# Minibinder mutants against a gammaproteobacterial acetyltransferase family protein

A lysine on one of the target's helices marked the middle of the site, where the starting binder's last helix gave way to an acidic tail. The target was an acetyltransferase family protein from Gammaproteobacteria, and the binder was a 68-residue minibinder. All structures were computer models, and all effects on binding were predicted from them, not measured.

Target sequence: MPSHISFKAFTPSNKNACLRIFDANCPTYFAENERADYAAFLENNPEGYDVCVYNNDIVGAYGLCGSDQEFRELNWILISPSAQGIGIGHEFLSRAIESARSLNLTQIKIAASHLSAPFFAKYGALEICEIPDGWGLGMHRIDMELNLS

Starting binder sequence: SLAALGERAPGLSREERREAFREFQEVYRRQVESLRRNGASSEARRELRDLYQEYAASFVDDDDPNSE

Computed backbone of the complex, before any changes:
Amino acid sequence: MPSHISFKAFTPSNKNACLRIFDANCPTYFAENERADYAAFLENNPEGYDVCVYNNDIVGAYGLCGSDQEFRELNWILISPSAQGIGIGHEFLSRAIESARSLNLTQIKIAASHLSAPFFAKYGALEICEIPDGWGLGMHRIDMELNLS
Amino acid sequence: SLAALGERAPGLSREERREAFREFQEVYRRQVESLRRNGASSEARRELRDLYQEYAASFVDDDDPNSE
Repeated sequence: MPSHISFKAFTPSNKNACLRIFDANCPTYFAENERADYAAFLENNPEGYDVCVYNNDIVGAYGLCGSDQEFRELNWILISPSAQGIGIGHEFLSRAIESARSLNLTQIKIAASHLSAPFFAKYGALEICEIPDGWGLGMHRIDMELNLS
Repeated sequence: SLAALGERAPGLSREERREAFREFQEVYRRQVESLRRNGASSEARRELRDLYQEYAASFVDDDDPNSE
């Protein structure tokens, strides 16, 4: 069965689709108070942010953010609950790592939650610190770093 | 060693894997620091990362960041 996962650059017309994916992951995987931060991030038309298309629907988004010469941040990584288990998470990480290496970066920084941290750890991301309730009550913040050098 | 720890993971219960993974990650962290401190080549550092990733999947079965 051929894969029909494709990627395109985020544009402002994608903002509402991305917010719907965020809302579908709340409150389980994102705290509701983060919505305003994500909306502001999208409103600024972030460079390097991509959307993932599957069956003609936007089902996810990811991107390396920032302009530092040694690192980028991978903070707003989202997958629609209806599109889990088909390899999108792996594709996001593979593409992010390849992009960071092509830019000669030494590190990707990840602001994960206690729920998402095991996924990033598979790729070599290591916990730097934990902030209990850092995203809101019951949602712990796990700052991680993925070393590329 | 990372390989020795990784080869044990399939025989562990779910609870045992969580504890062993913490140990696995700590060993990896120490080896990354040792290679950096000793000025190891980029090839040696890459080989360590590849070894870690090869075995990390034995401890963690999460396919997506929101799969828990």

Each mutant was made from, and compared with, the working design, meaning the best design up to that point.

## P65I

With P65I in place, the binder was predicted to roughly match the starting design. Pro65, in the binder's tail, lay against a hydrophobic patch formed by target Ile77, Ile79, Phe119 and Phe120. Isoleucine kept these contacts except for Phe120. Nearby, binder Val60 lost target Pro118, and binder Asp64 lost its contact with target Ile79 and its hydrogen bond to the Gly89 backbone. The patch seemed to accept either nonpolar residue, though the contacts did not explain why the losses cost so little. Proline was kept.

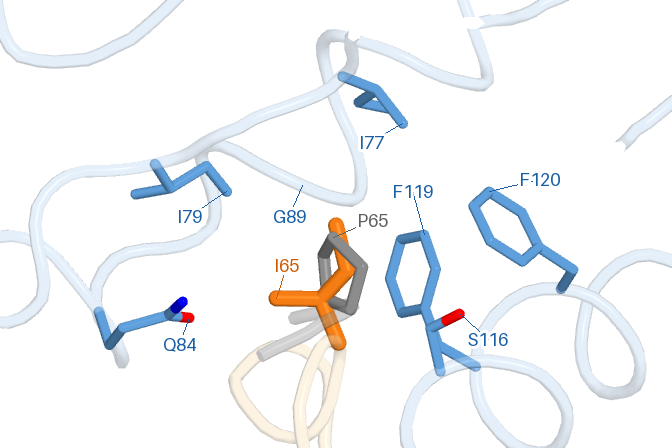
P65I beside target Ile77, Ile79, Phe119 and Phe120, with the old side chain in gray, the new one in orange and target residues in blue. Dashes in these pictures mark polar contacts in a single prediction; only those that persist from model to model count as bonds in the text.

## A57S

The modelled complex with the binder bearing A57S was likely no tighter or looser than with the working design. Ala57, on binder helix 3, only grazed target Lys122, and serine made no lasting contact. Exchanging one small side chain for another at so marginal a contact probably changed little. Alanine stayed.

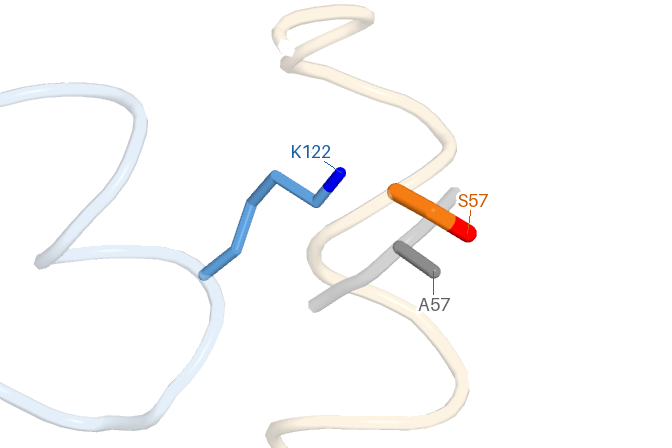
A57S shown with target Lys122.

## R45G

Against the target, the R45G form was predicted to perform worse than the working design. Arg45, on binder helix 3, had rested against Ser149, the last residue of the target sequence. The mutant could not be placed reliably on the target. Glycine has no side chain to pack with and tends to destabilize helices, and either effect could have contributed. The mutation was dropped.

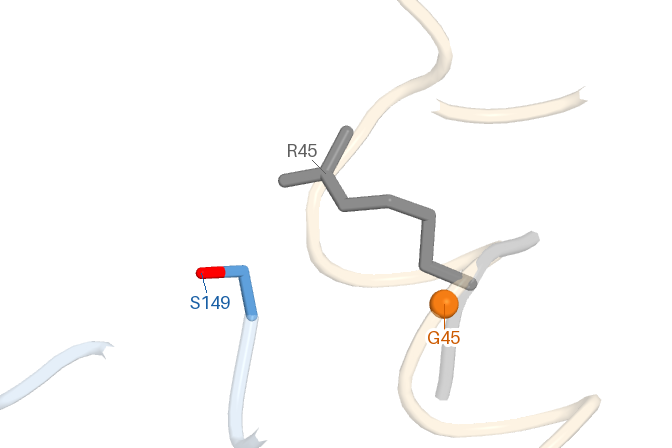
R45G shown with target Ser149.

## Q53V

As we read the prediction, Q53V was a gain for binding. Gln53, on binder helix 3, had leaned on target Tyr123 and hydrogen-bonded to its backbone. Valine kept the packing, while binder Arg49 picked up a hydrogen bond to that backbone. In the tail, binder Asn66 traded packing against target Gln84 for Asn25. A compact side chain at position 53 may have left room for Arg49 to take over the polar role. Q53V entered the working design.

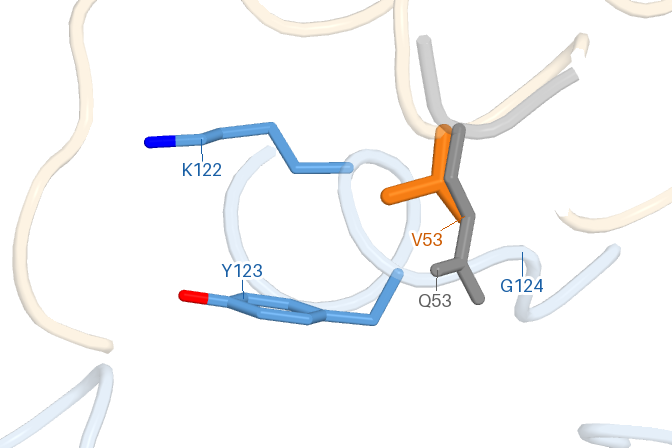
Q53V shown with target Lys122, Tyr123 and Gly124.

## Q25L

Per the model, Q25L probably impaired recognition of the target severely. Gln25, on binder helix 2, had only brushed target Ala121, Ala125 and Leu126, yet the leucine mutant had no dependable binding pose. Such light contacts did not explain so large a loss, although a polar amide may have suited the nearby target backbone better than a branched hydrocarbon. Glutamine was retained.

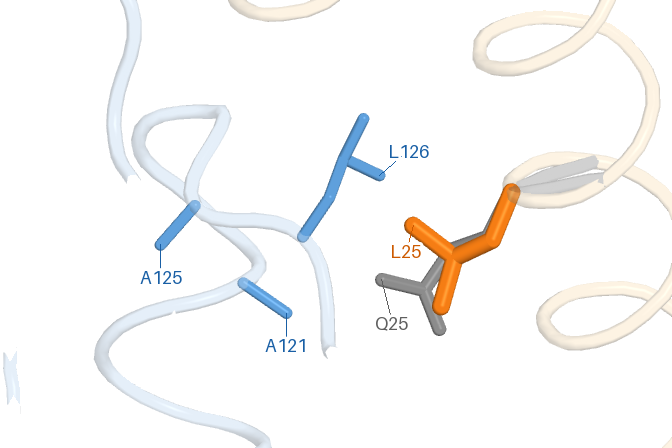
Q25L laid onto the earlier design's pose, with target Ala121, Ala125 and Leu126.

## R36I

The computed effect of R36I on binding was strongly unfavorable. Arg36, on binder helix 2, had sat at the rim of the interface, just reaching target Asn147 and Ser149. With isoleucine, the arrangement of the complex became uncertain. A long, charged side chain may have suited this polar edge better than a short, nonpolar one, but the contacts gave no clear cause. The working design kept Arg36.

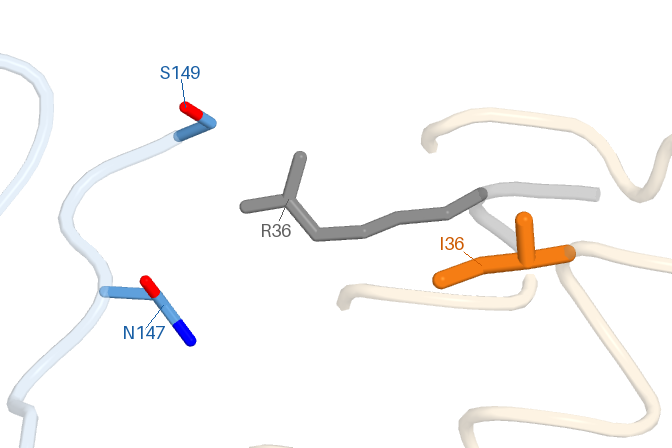
R36I shown with target Asn147 and Ser149.

## V60Y

With V60Y in place, the binder was predicted to fall far short of the working design. Val60, just past binder helix 3, had fitted against target Pro118 and Lys122. No trustworthy pose emerged for the mutant. A tyrosine ring was probably too large for the space that valine filled against this target helix, and the mutation was set aside.

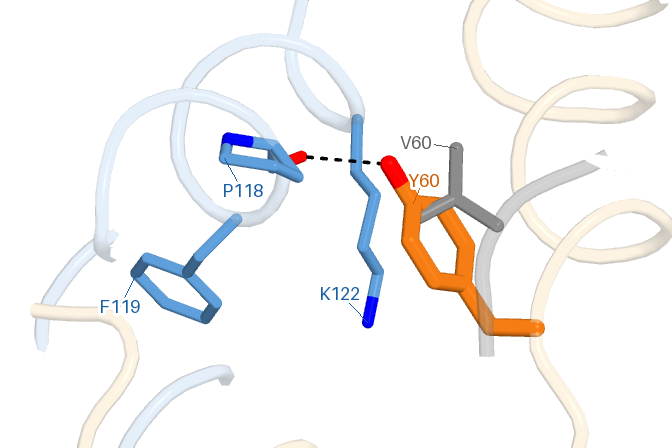
V60Y shown with target Pro118, Phe119 and Lys122.

## R45L

The modelled complex with the binder bearing R45L was likely tighter than with the working design. Binder Arg45 had touched target Ser149 and hydrogen-bonded to its backbone. Leucine gave up the bond but kept the packing, and new contacts appeared between binder Val32 and target Asn147 and between binder Arg49 and target Ile97.

Taken with R45G, this suggested that the position benefited from a helix-friendly side chain of some bulk and did not need a positive charge. R45L was carried forward, making the working design R45L+Q53V.

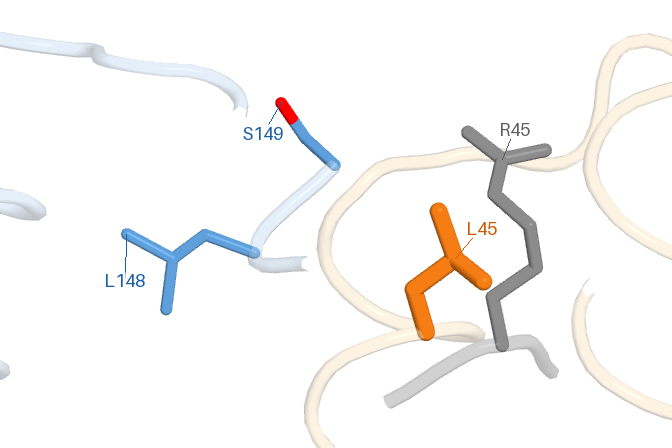
R45L shown with target Leu148 and Ser149.

## Y52R

Against the target, the Y52R form performed far worse than the working design in the predictions. Tyr52, on binder helix 3, had lain over target Gly124 and hydrogen-bonded to the backbone of target Ala121. The arginine mutant could not be positioned with confidence. Glycine leaves the main chain exposed for a flat ring to cover, and a flexible, charged side chain probably could not reproduce that fit. Tyrosine stayed.

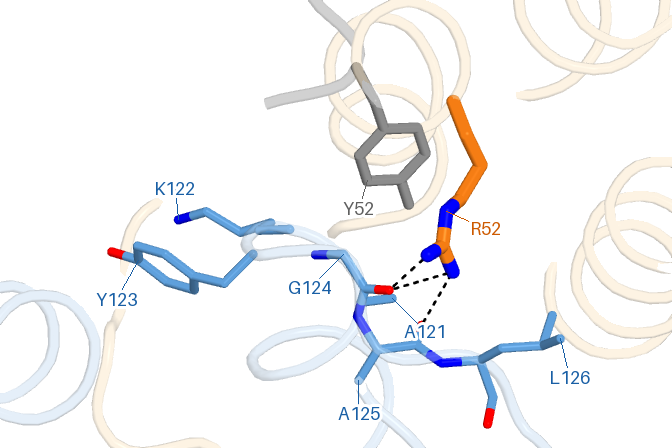
Y52R shown with the target segment from Ala121 to Leu126.

## Y28Q

On our reading of the model, Y28Q was a large loss for binding. Tyr28, on binder helix 2, had covered target Gly124 and Leu126, and the mutant gave no well-defined complex. Glutamine can form hydrogen bonds but lacks a broad nonpolar face, which was probably what the target leucine needed from its partner. The mutation was not kept.

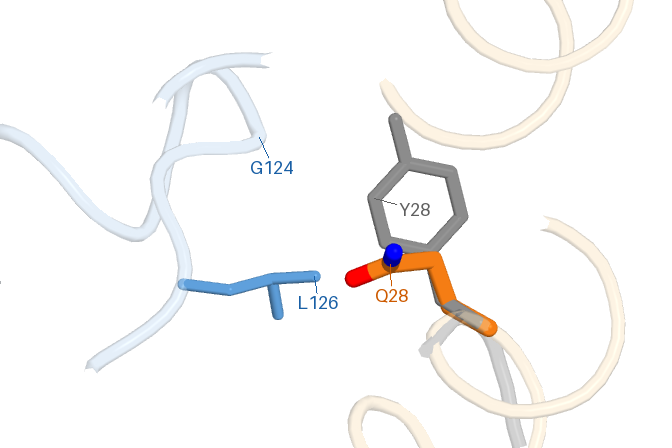
Y28Q laid onto the earlier design's pose, with target Gly124 and Leu126.

## D64L

Per the model, D64L probably impaired recognition of the target. Asp64, in the binder's tail, had contacted target Ile79 and Gln84 and hydrogen-bonded to the backbone of Gly85 and Gly89. Leucine retained only the Ile79 contact. Binder Arg49, Asp62 and Pro65 also lost their packing against target Ile97, Phe119 and Ile79, respectively.

Backbone NH groups in a glycine-rich loop leading into a helix often cradle an anion. The aspartate's carboxylate probably filled that role, which leucine could not. Asp64 was retained.

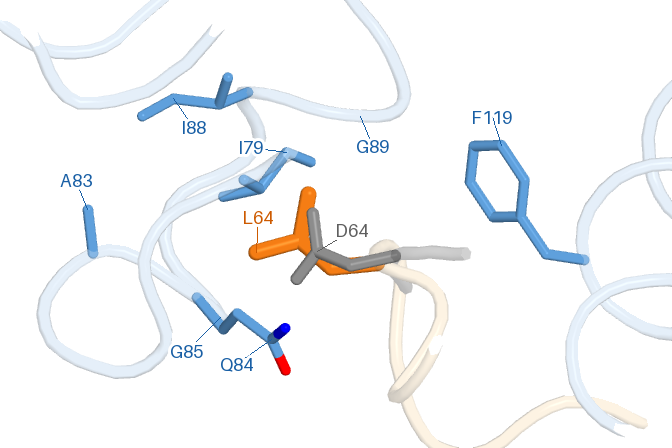
D64L shown with target Ile79, Gln84, Gly85 and Gly89.

## E68Q

The computed effect of E68Q on binding was favorable. Glu68, the binder's last residue, had only skimmed target Tyr29. Glutamine settled among target Phe30, Glu34, Trp76 and Trp135, hydrogen-bonded to Glu34 and Trp135, and paired its backbone with that of Trp76. Removing the side-chain charge probably relieved repulsion from Glu34, while the amide supplied a donor for it.

Farther away, binder Arg18 gained a contact with target His114 and a salt bridge with Glu130, and binder Phe21 reached target Ala117. Binder Tyr28, Arg29 and Val32 lost packing against target Gly124, Leu126 and Asn147, respectively. The working design became R45L+Q53V+E68Q.

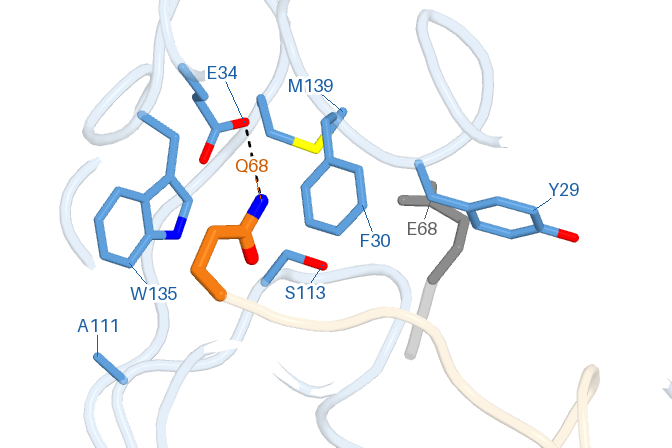
E68Q with the old binder laid onto the new pose, among target Tyr29, Phe30, Glu34 and Trp135.

## F59G

With F59G in place, the binder was predicted to underperform the working design by a wide margin. Phe59, at the end of binder helix 3, had rested on target Pro118, and no reliable pose was found without it. Aromatic rings pack well against proline. Glycine removed that surface and may also have frayed the helix leading into the tail. Phenylalanine stayed.

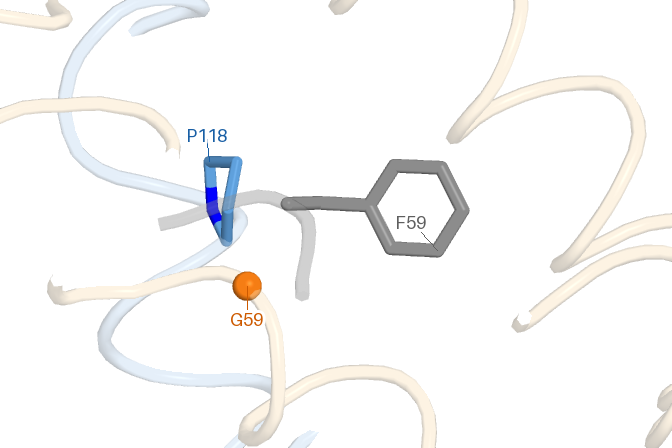
F59G laid onto the earlier design's pose, with target Pro118.

## Q68F

The modelled complex with the binder bearing Q68F was likely much looser than with the working design. At the binder's tip, phenylalanine kept the packing against target Phe30, Glu34, Trp76 and Trp135 and the backbone bond to Trp76, and it also reached Met139. However, the hydrogen bonds to Glu34 and Trp135 were gone.

Despite its aromatic lining, the pocket appeared to need a polar partner for Glu34. That would explain why glutamine was favored over both glutamate and phenylalanine. Gln68 was kept.

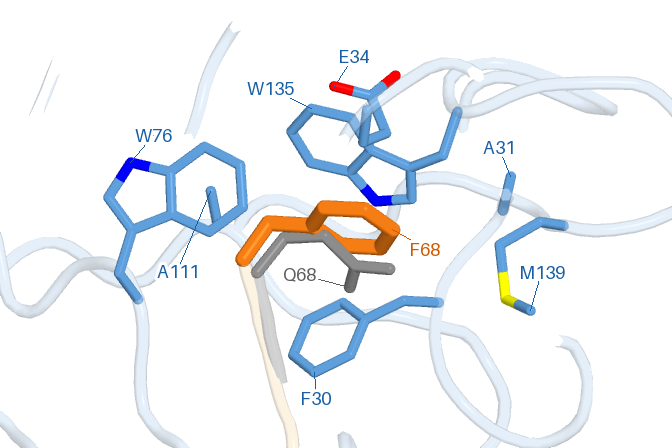
Q68F shown with target Phe30, Glu34, Trp76, Trp135 and Met139.

## R49I

Against the target, the R49I form was predicted to perform far worse than the working design. By this stage Arg49, on binder helix 3, made only glancing contact with target Tyr123, Gly124 and Asn147. The mutant's placement was uncertain, and these contacts did not account for the size of the loss. Arginine had hydrogen-bonded to the target backbone in earlier designs, so its reach and polarity may still have mattered. The mutation was dropped.

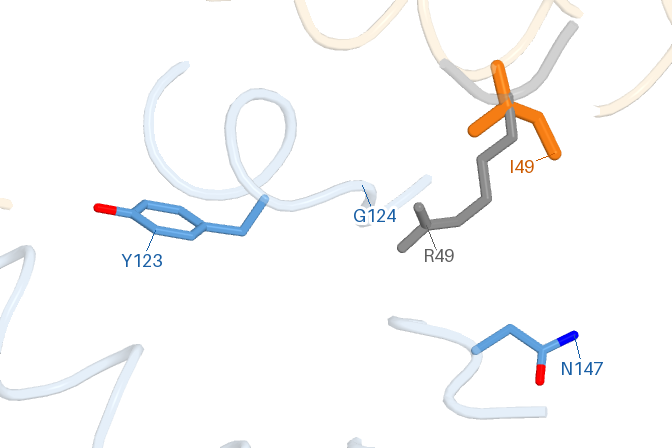
R49I shown with target Tyr123, Gly124 and Asn147.

## V53R

As we read the prediction, V53R was a heavy loss for binding. Val53, on binder helix 3, now sat lightly against the target stretch from Ala121 to Gly124, and arginine left the complex without a convincing pose. It may have crowded this stretch or brought positive charge too near target Lys122 and binder Arg49. Crowding would fit the order seen here, with short valine ahead of both longer residues, glutamine and arginine. Valine remained.

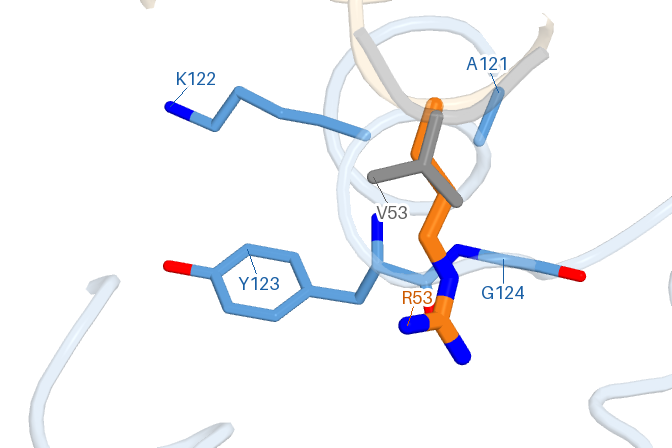
V53R laid onto the earlier design's pose, with target Ala121, Lys122, Tyr123 and Gly124.

## R45L+Q53V+E68Q

The best design overall carried R45L+Q53V+E68Q. It was predicted to bind far better than the starting design, and its interface was modelled with confidence.

Final binder sequence: SLAALGERAPGLSREERREAFREFQEVYRRQVESLRRNGASSEALRELRDLYVEYAASFVDDDDPNSQ

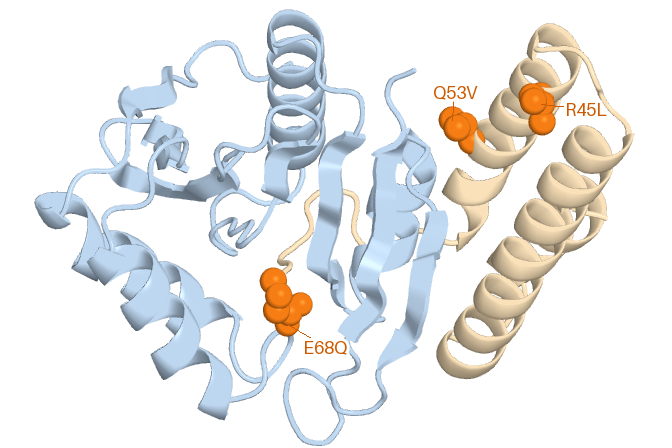
The whole final complex, with the target in pale blue, the binder in pale orange and the side chains changed by R45L+Q53V+E68Q as orange spheres.

On the binder's helices, the predictions favored aromatic side chains covering the target surface from Ala117 to Leu126. Binder Tyr28, Tyr52 and Phe59 served this role, as did the untested Phe21. Beside them, compact nonpolar residues were preferred at binder positions 53 and 60, and leucine at 45, although neither Leu45 nor Val53 held a steady contact in the final model. Binder Arg18 and Arg22, also untested, formed salt bridges with target Glu130.

In the tail, the predictions favored matched polar groups: binder Asp64 against the backbone of the target's glycine-rich loop, and a neutral amide at position 68 for target Glu34 and Trp135. Between them, binder Asn66 and Ser67 hydrogen-bonded to the target backbone, and position 65 accepted proline or isoleucine.

The predictions argued against glycine at binder positions 45 and 59, tyrosine at 60, arginine at 53, and flexible polar replacements for the tyrosines at 28 and 52. They also disfavored the hydrophobic replacements tried for binder Gln25, Arg36, Arg49, Asp64 and Gln68, even where the polar residue had seemed to make little contact.